Designing a minibinder against a Hymenobacter protease

The target is a DUF922 domain-containing Zn-dependent protease from Hymenobacter.

Target sequence: MKTFVVRSSSWIADHARTPYTLNHEQRHFDVVKLVVERFKQRIRQDTLSVDYYAGHLQHQYLKSYQEMNRLQEQYDGETGNGTNDAAQTRWNERITKELQALGVVQ

Starting binder: MSALERMVERILREARSLVSSPEGEILYRNFERRLREILRRAGGDERRARRQIAYLLAFFVELVSPDPELARLAFEIMRAS

A model of the two together, with the target as the first chain:
Amino acid sequence: MKTFVVRSSSWIADHARTPYTLNHEQRHFDVVKLVVERFKQRIRQDTLSVDYYAGHLQHQYLKSYQEMNRLQEQYDGETGNGTNDAAQTRWNERITKELQALGVVQ
Amino acid sequence: MSALERMVERILREARSLVSSPEGEILYRNFERRLREILRRAGGDERRARRQIAYLLAFFVELVSPDPELARLAFEIMRAS
Repeated sequence: MKTFVVRSSSWIADHARTPYTLNHEQRHFDVVKLVVERFKQRIRQDTLSVDYYAGHLQHQYLKSYQEMNRLQEQYDGETGNGTNDAAQTRWNERITKELQALGVVQ
Repeated sequence: MSALERMVERILREARSLVSSPEGEILYRNFERRLREILRRAGGDERRARRQIAYLLAFFVELVSPDPELARLAFEIMRAS
């Protein structure tokens, strides 16, 4: 399915171009993007038969959704929902670095 | 039907229109299942449910197809919380 290959998303682009100082809510959507790109890269790396592919895709979707939920909870827990400035700075840097490593952002 | 349930049904209708492949059907069925779980577990905490819906919607849109209206809806759900 070729829709998994597209790396850009128009709906996040405006917020991804803003300064990230203290924009806690933008990081929530950056976490979504991070998990999606990890999922896309795992699916691209796999060679699948038609008979196996549907079950594998469903399994990877569920695992990626669970990963997204865990990261969202960790992010809010560590940043105190954005009230812990030091933790927020660490998370901003982590997310940016991981997105850059995946080739998603500049 | 509550406002939250009405929003979910709208989301499901619009998201179904993005599905054009067997892979998309698999992703859509999982999306619907997770979305309905959020409704079932909301327990009157609409703010948390709206945030979970926004993240799940963004996750689906990023996987299946960029849809500016669905992406805008996810941001509006977050801002309303």

All structures and binding outcomes here are computed predictions, and none has been measured in an experiment.

What happens when the starting binder takes E23→L, I38→K and V64→L? Predicted affinity stays about level, so the starting design remains the current lead. K38 rests on the target's Y65 and hydrogen-bonds to its N69, where isoleucine only grazed Y65. However, L23 keeps just the target's L57, whereas glutamate also reached Y53, and the binder shifts, loosening other packing. Position 64 makes no lasting contact either way. Gains and losses may cancel.

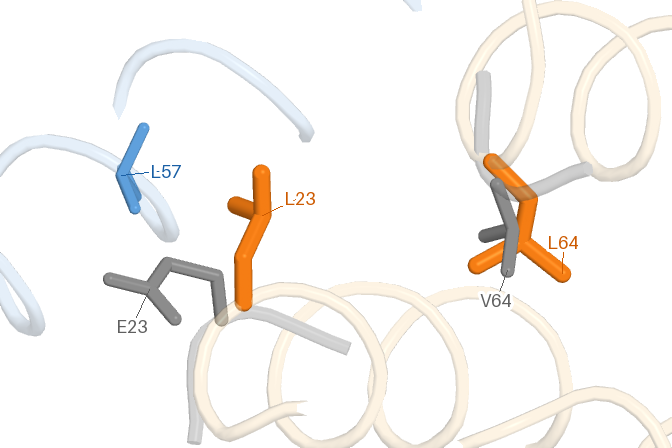
E23→L and V64→L with target L57, the old binder overlaid on the new pose; old side chains are gray, new ones orange and target residues blue. Here and below, any dashes link polar atoms that lie close in one sampled model; the text counts only contacts that most of the models share.

How does the starting binder fare with L27→F, R40→A and R79→E? Computed binding goes up, and this variant becomes the current lead. On the binder's second helix, F27 keeps leucine's contacts with the target's L57 and Y61 and also reaches its F39. Neither A40 nor E79 holds on to the target. A larger ring in a hydrophobic patch is a plausible explanation, though the mutations come together and the pose moves.

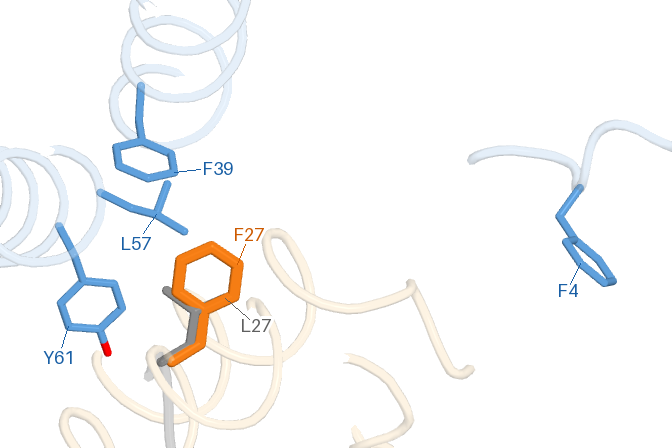
L27→F with target F4, F39, L57 and Y61.

What do F27→L, R34→K and E62→L do to the current lead? Predicted affinity hardly changes, and the lead stands. L27 gives up the target's F39, and K34 keeps its Y65 but loses its L62. On the third helix, the binder's new L62 spreads from the target's V36 onto F29, V32 and K33, which may make up for those losses.

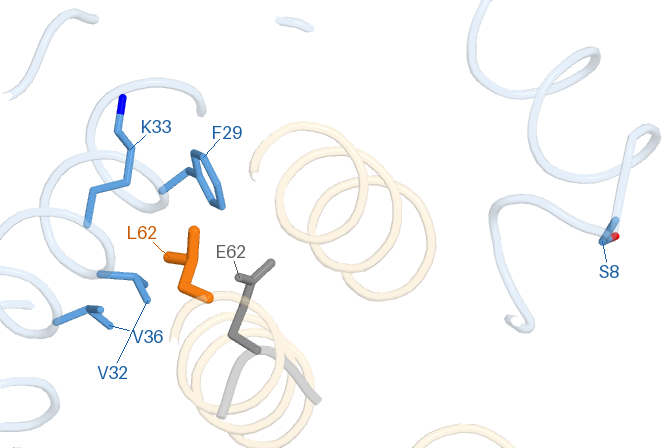
E62→L with target S8, F29, V32, K33 and V36.

Suppose the lead takes E62→Y and M78→F: what follows? Computed binding holds steady, and neither is kept. Y62 adds packing against the target's V32 and K33, but F78, on the fourth helix, only brushes the target's E25 and F29, where the flexible methionine nestled. The binder's A58 also leaves the target's V32.

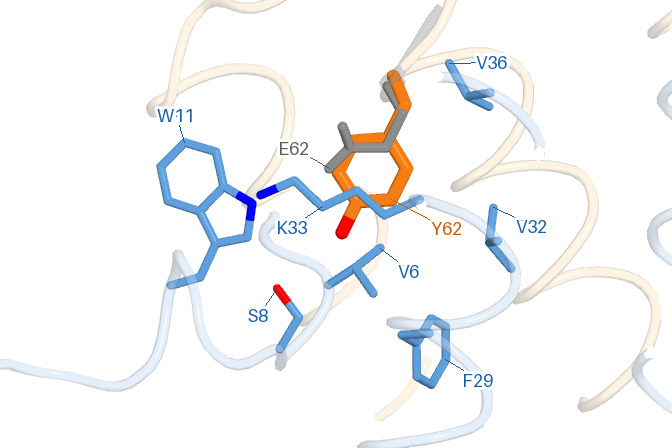
E62→Y with target W11, F29, V32, K33 and V36.

What is the effect of F27→I with M78→Y? The lead stays, since predicted affinity is much the same. Of the target's F39, L57 and Y61, the smaller I27 retains only Y61, while Y78 adds the target's H28 to methionine's contacts. Losing the ring at 27 is tolerated in this combination.

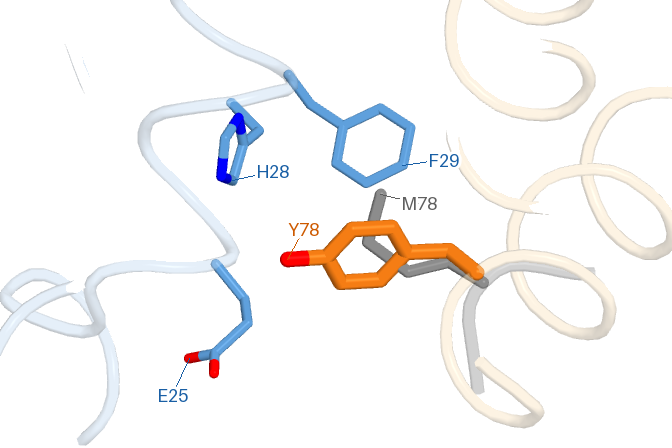
M78→Y with target E25, H28 and F29.

Does E79→R alone make a difference? Computed binding is essentially unchanged, so E79 stays. Neither residue has a stable target contact. Since this restores the original arginine, the earlier gain more likely came from L27→F or R40→A.

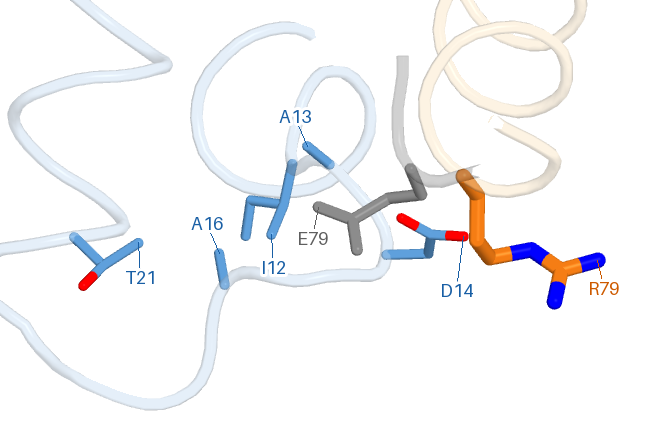
E79→R with target I12, A13, D14, A16 and T21.

How does the lead respond to E23→L, F59→L and A74→G? Predicted affinity decreases, and the variant is dropped. The binder's F59 lay among the target's V32, V36, Y61, S64 and Y65, whereas leucine reaches only Y65 and M68. L23 loses the target's Y53, and G74 loses a faint contact with its F29. Underfilling the hydrophobic site around 59 is the likely cost, though glycine may also weaken the fourth helix.

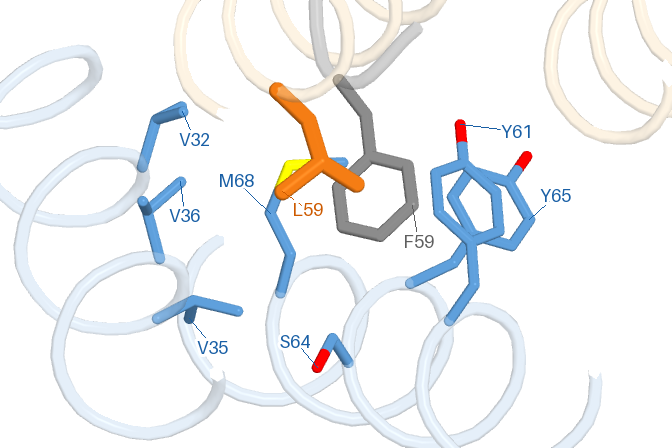
F59→L with target V32, V36, Y61, S64, Y65 and M68.

What does E62→Y do by itself? Computed binding stays level, and glutamate is retained. Tyrosine adds the target's K33 while preserving the packing on V36 and the backbone hydrogen bond to K40. The binder's A58 again leaves the target's V32, so the ring may simply trade one contact for another.

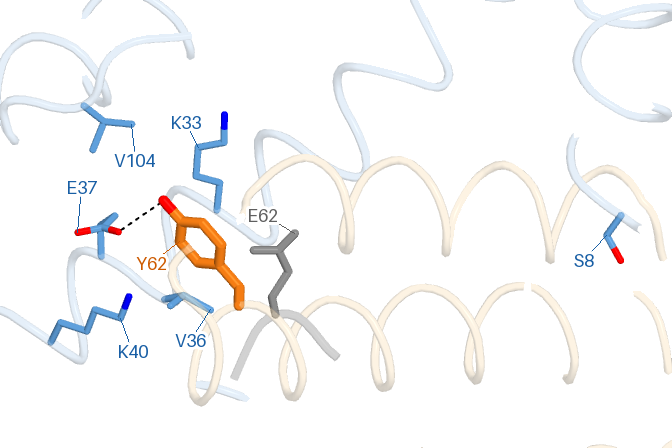
E62→Y with target K33, V36, E37 and K40.

What comes of R34→L? There is little movement in predicted affinity, and the lead keeps R34. Leucine lies against the target's L62 and Y65 just as arginine did, suggesting that arginine's hydrocarbon stem serves here more than its charge.

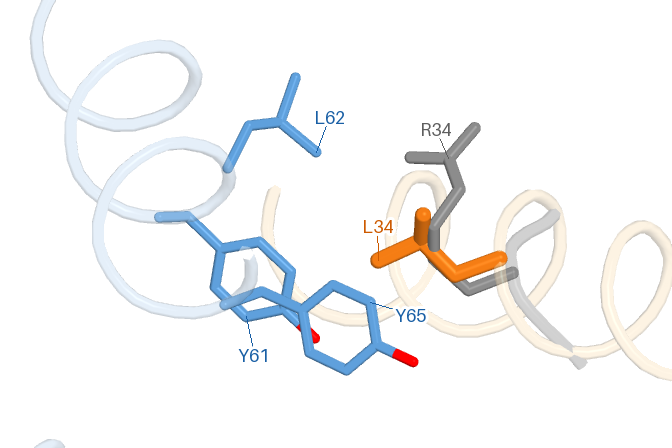
R34→L with target Y61, L62 and Y65.

Where do E23→V, F27→L and A74→F take the design? Computed binding goes down sharply, and the lead is unchanged. V23 loses the target's Y53 and L27 its F39, while F74 presses on its F29, which alanine only skimmed. These modest changes do not explain so large a fall. Bulk at 74 might disturb the fold or pose, but it is not tested alone.

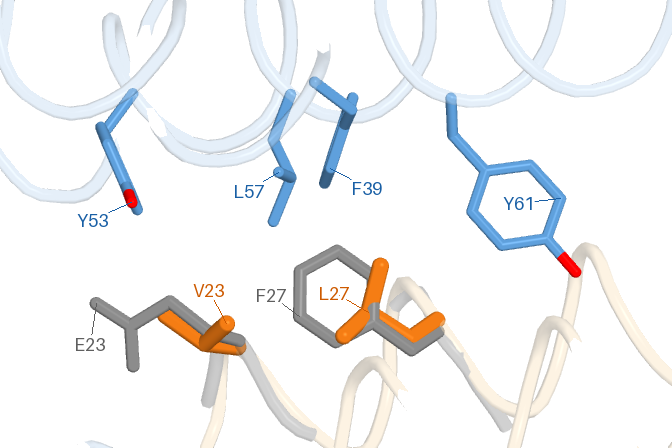
F27→L and E23→V with target F39, Y53, L57 and Y61.

What happens with L56→Q alone? Predicted affinity increases, making this variant the current lead. Glutamine on the third helix rests against the target's Y65, as leucine did, but the binder resettles. Its I26 reaches the target's Y53, and its N30 and R33 engage the target's Q58, R33 through a hydrogen bond, while some other packing is lost. The gain belongs to this mutation and may arise from the new seating.

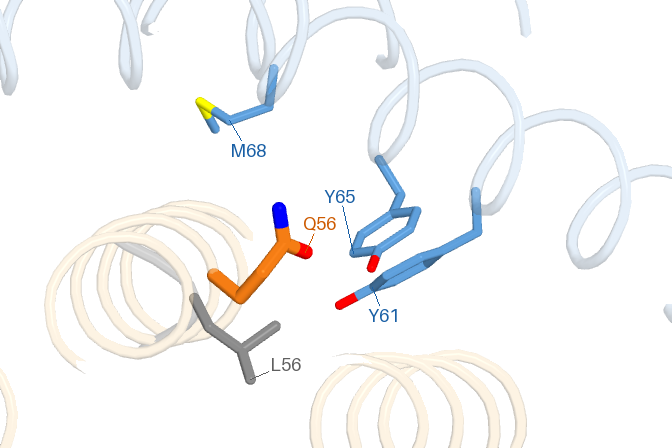
L56→Q with target Y61, Y65 and M68.

How does this lead fare with R34→L, Q52→H and A58→L? Computed binding is about the same, so none is adopted. H52 hydrogen-bonds to the target's N69 and E73, which glutamine scarcely reached, and L34 preserves arginine's packing on the target's Y61 and Y65. However, L58 holds the target's F29 without V32, and the binder's R33 loses its hydrogen bond. New polar contacts do not guarantee a net gain.

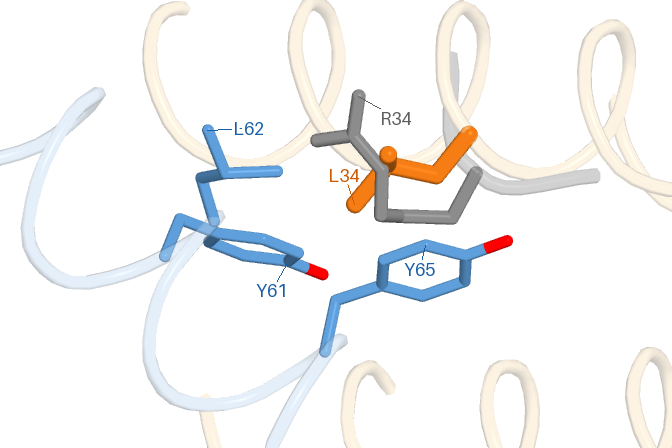
R34→L with target Y61, L62 and Y65.

What about F75→R together with M78→F? Predicted affinity neither rises nor falls appreciably, and the lead stands. Where F75 only grazed the target's F29, arginine lies against it and hydrogen-bonds to the target's Q26. F78 adds the target's E25, but the binder's I26 slips off the target's Y53, perhaps offsetting these additions.

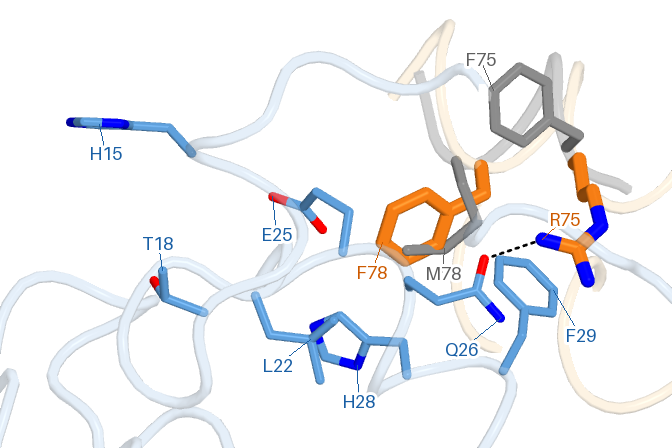
F75→R and M78→F with target E25, Q26, H28 and F29.

What results from A58→F and F59→Y? Computed binding remains comparable, and both are set aside. F58 touches the same target residues as alanine, F29 and V32. Y59 keeps phenylalanine's packing and adds a hydrogen bond to the target's S64. The binder's L63 gains contacts while its I26, R33 and E37 lose some.

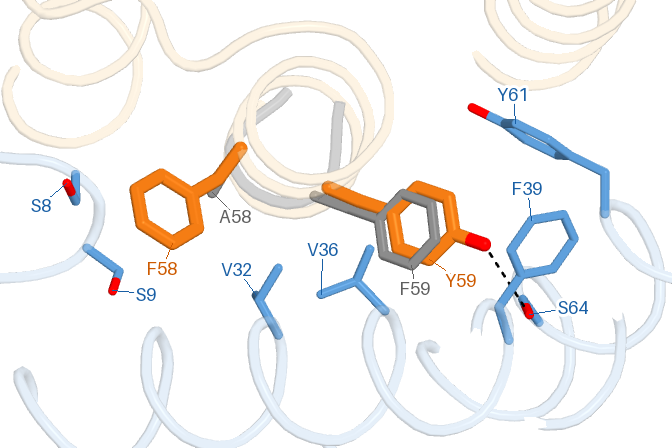
F59→Y and A58→F with target V32, V36, F39, Y61 and S64.

Does R33→S matter? Predicted affinity barely moves, and R33 stays. Serine cannot reach the target's Q58, so that hydrogen bond disappears. It seems dispensable, and is unlikely to explain the gain from L56→Q by itself.

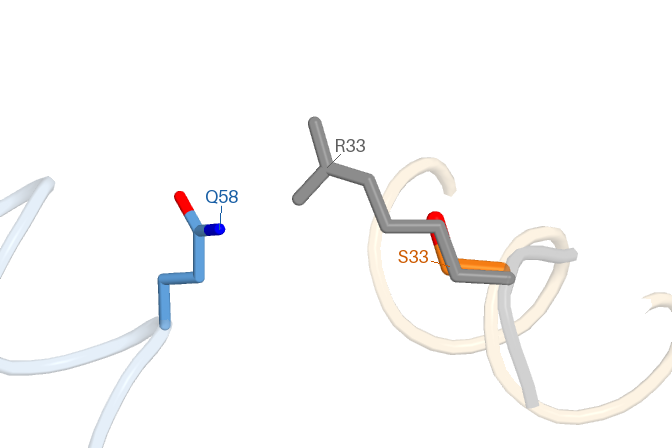
R33→S with target Q58.

What does F59→Y do on its own? Computed binding goes down, so the lead keeps phenylalanine. Tyrosine again hydrogen-bonds to the target's S64 and retains the surrounding packing, while the binder's I26, R33 and E37 again lose contacts. That bond may not repay the cost of burying a hydroxyl in a largely hydrophobic site. The comparison suggests that A58→F compensated in the paired variant.

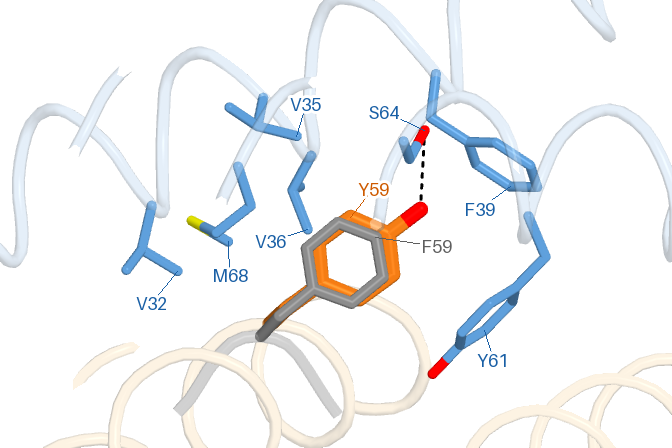
F59→Y with target V35, V36, F39, Y61, S64 and M68.

How does the lead respond to E23→V and F75→R? Predicted affinity increases, and the variant becomes the current lead. V23 sits on the target's Y53, as glutamate did, and R75 has no stable target contact. The pose shifts, bringing the binder's L63 onto the target's Y61 but drawing its M78 off the target's F29. The contacts leave the gain unexplained, and neither mutation can take sole credit: each appeared earlier in a variant that was not kept.

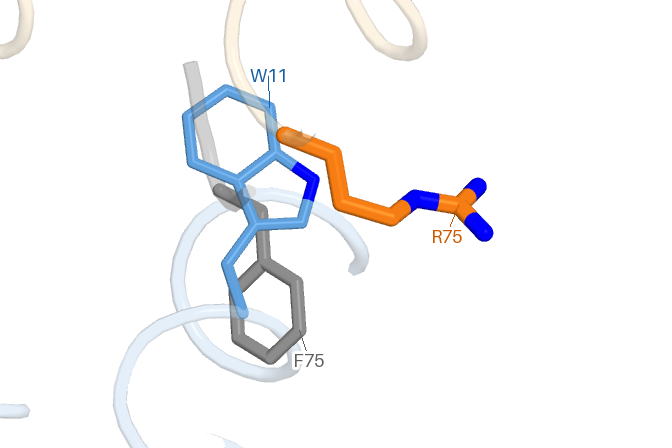
F75→R with target W11, the old binder overlaid on the new pose.

This last lead is the best design overall, with a confidently modelled interface and predicted affinity far above the start. It carries E23→V, L27→F, R40→A, L56→Q, F75→R and R79→E.

Final binder: MSALERMVERILREARSLVSSPVGEIFYRNFERRLREILARAGGDERRARRQIAYQLAFFVELVSPDPELARLAREIMEAS

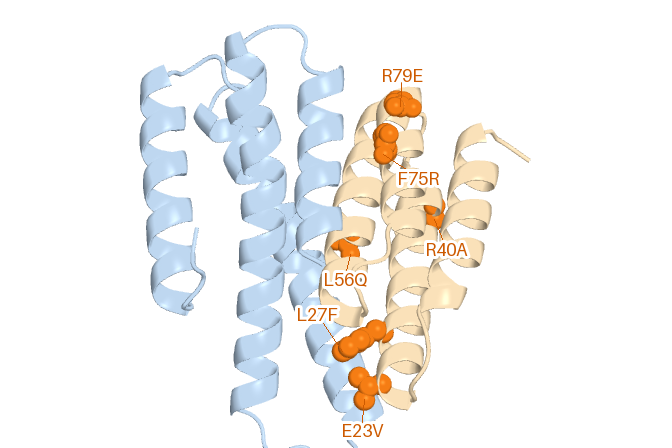
The final complex, with the target pale blue, the binder pale orange and side chains that differ from the start as orange spheres.

For this target, the predictions favor a hydrophobic center supplied by the binder's second and third helices. Phenylalanine suits binder position 59, among the target's V35, V36, F39, Y61, S64 and M68. Binder F27 and L63 also cover the target's F39 and Y61, though smaller hydrophobic residues at 27 are sometimes tolerated. Binder V23 and I26 cover the target's Y53, and Y55 packs broadly while hydrogen-bonding to the target's H28. At 56, glutamine is favored over leucine.

The edges appear more forgiving. Binder position 34 accepts arginine or leucine, 62 accepts glutamate or tyrosine, and changes at 33 and 79 matter little. Binder R48, R51 and E62 form modelled salt bridges with the target's E73, E25 and K33, respectively. The predictions argue against tyrosine alone at 59 and, less certainly because other mutations came along, against leucine there or glycine or phenylalanine at 74. They give no reason to pursue an extra hydrogen bond at the expense of how the whole binder sits.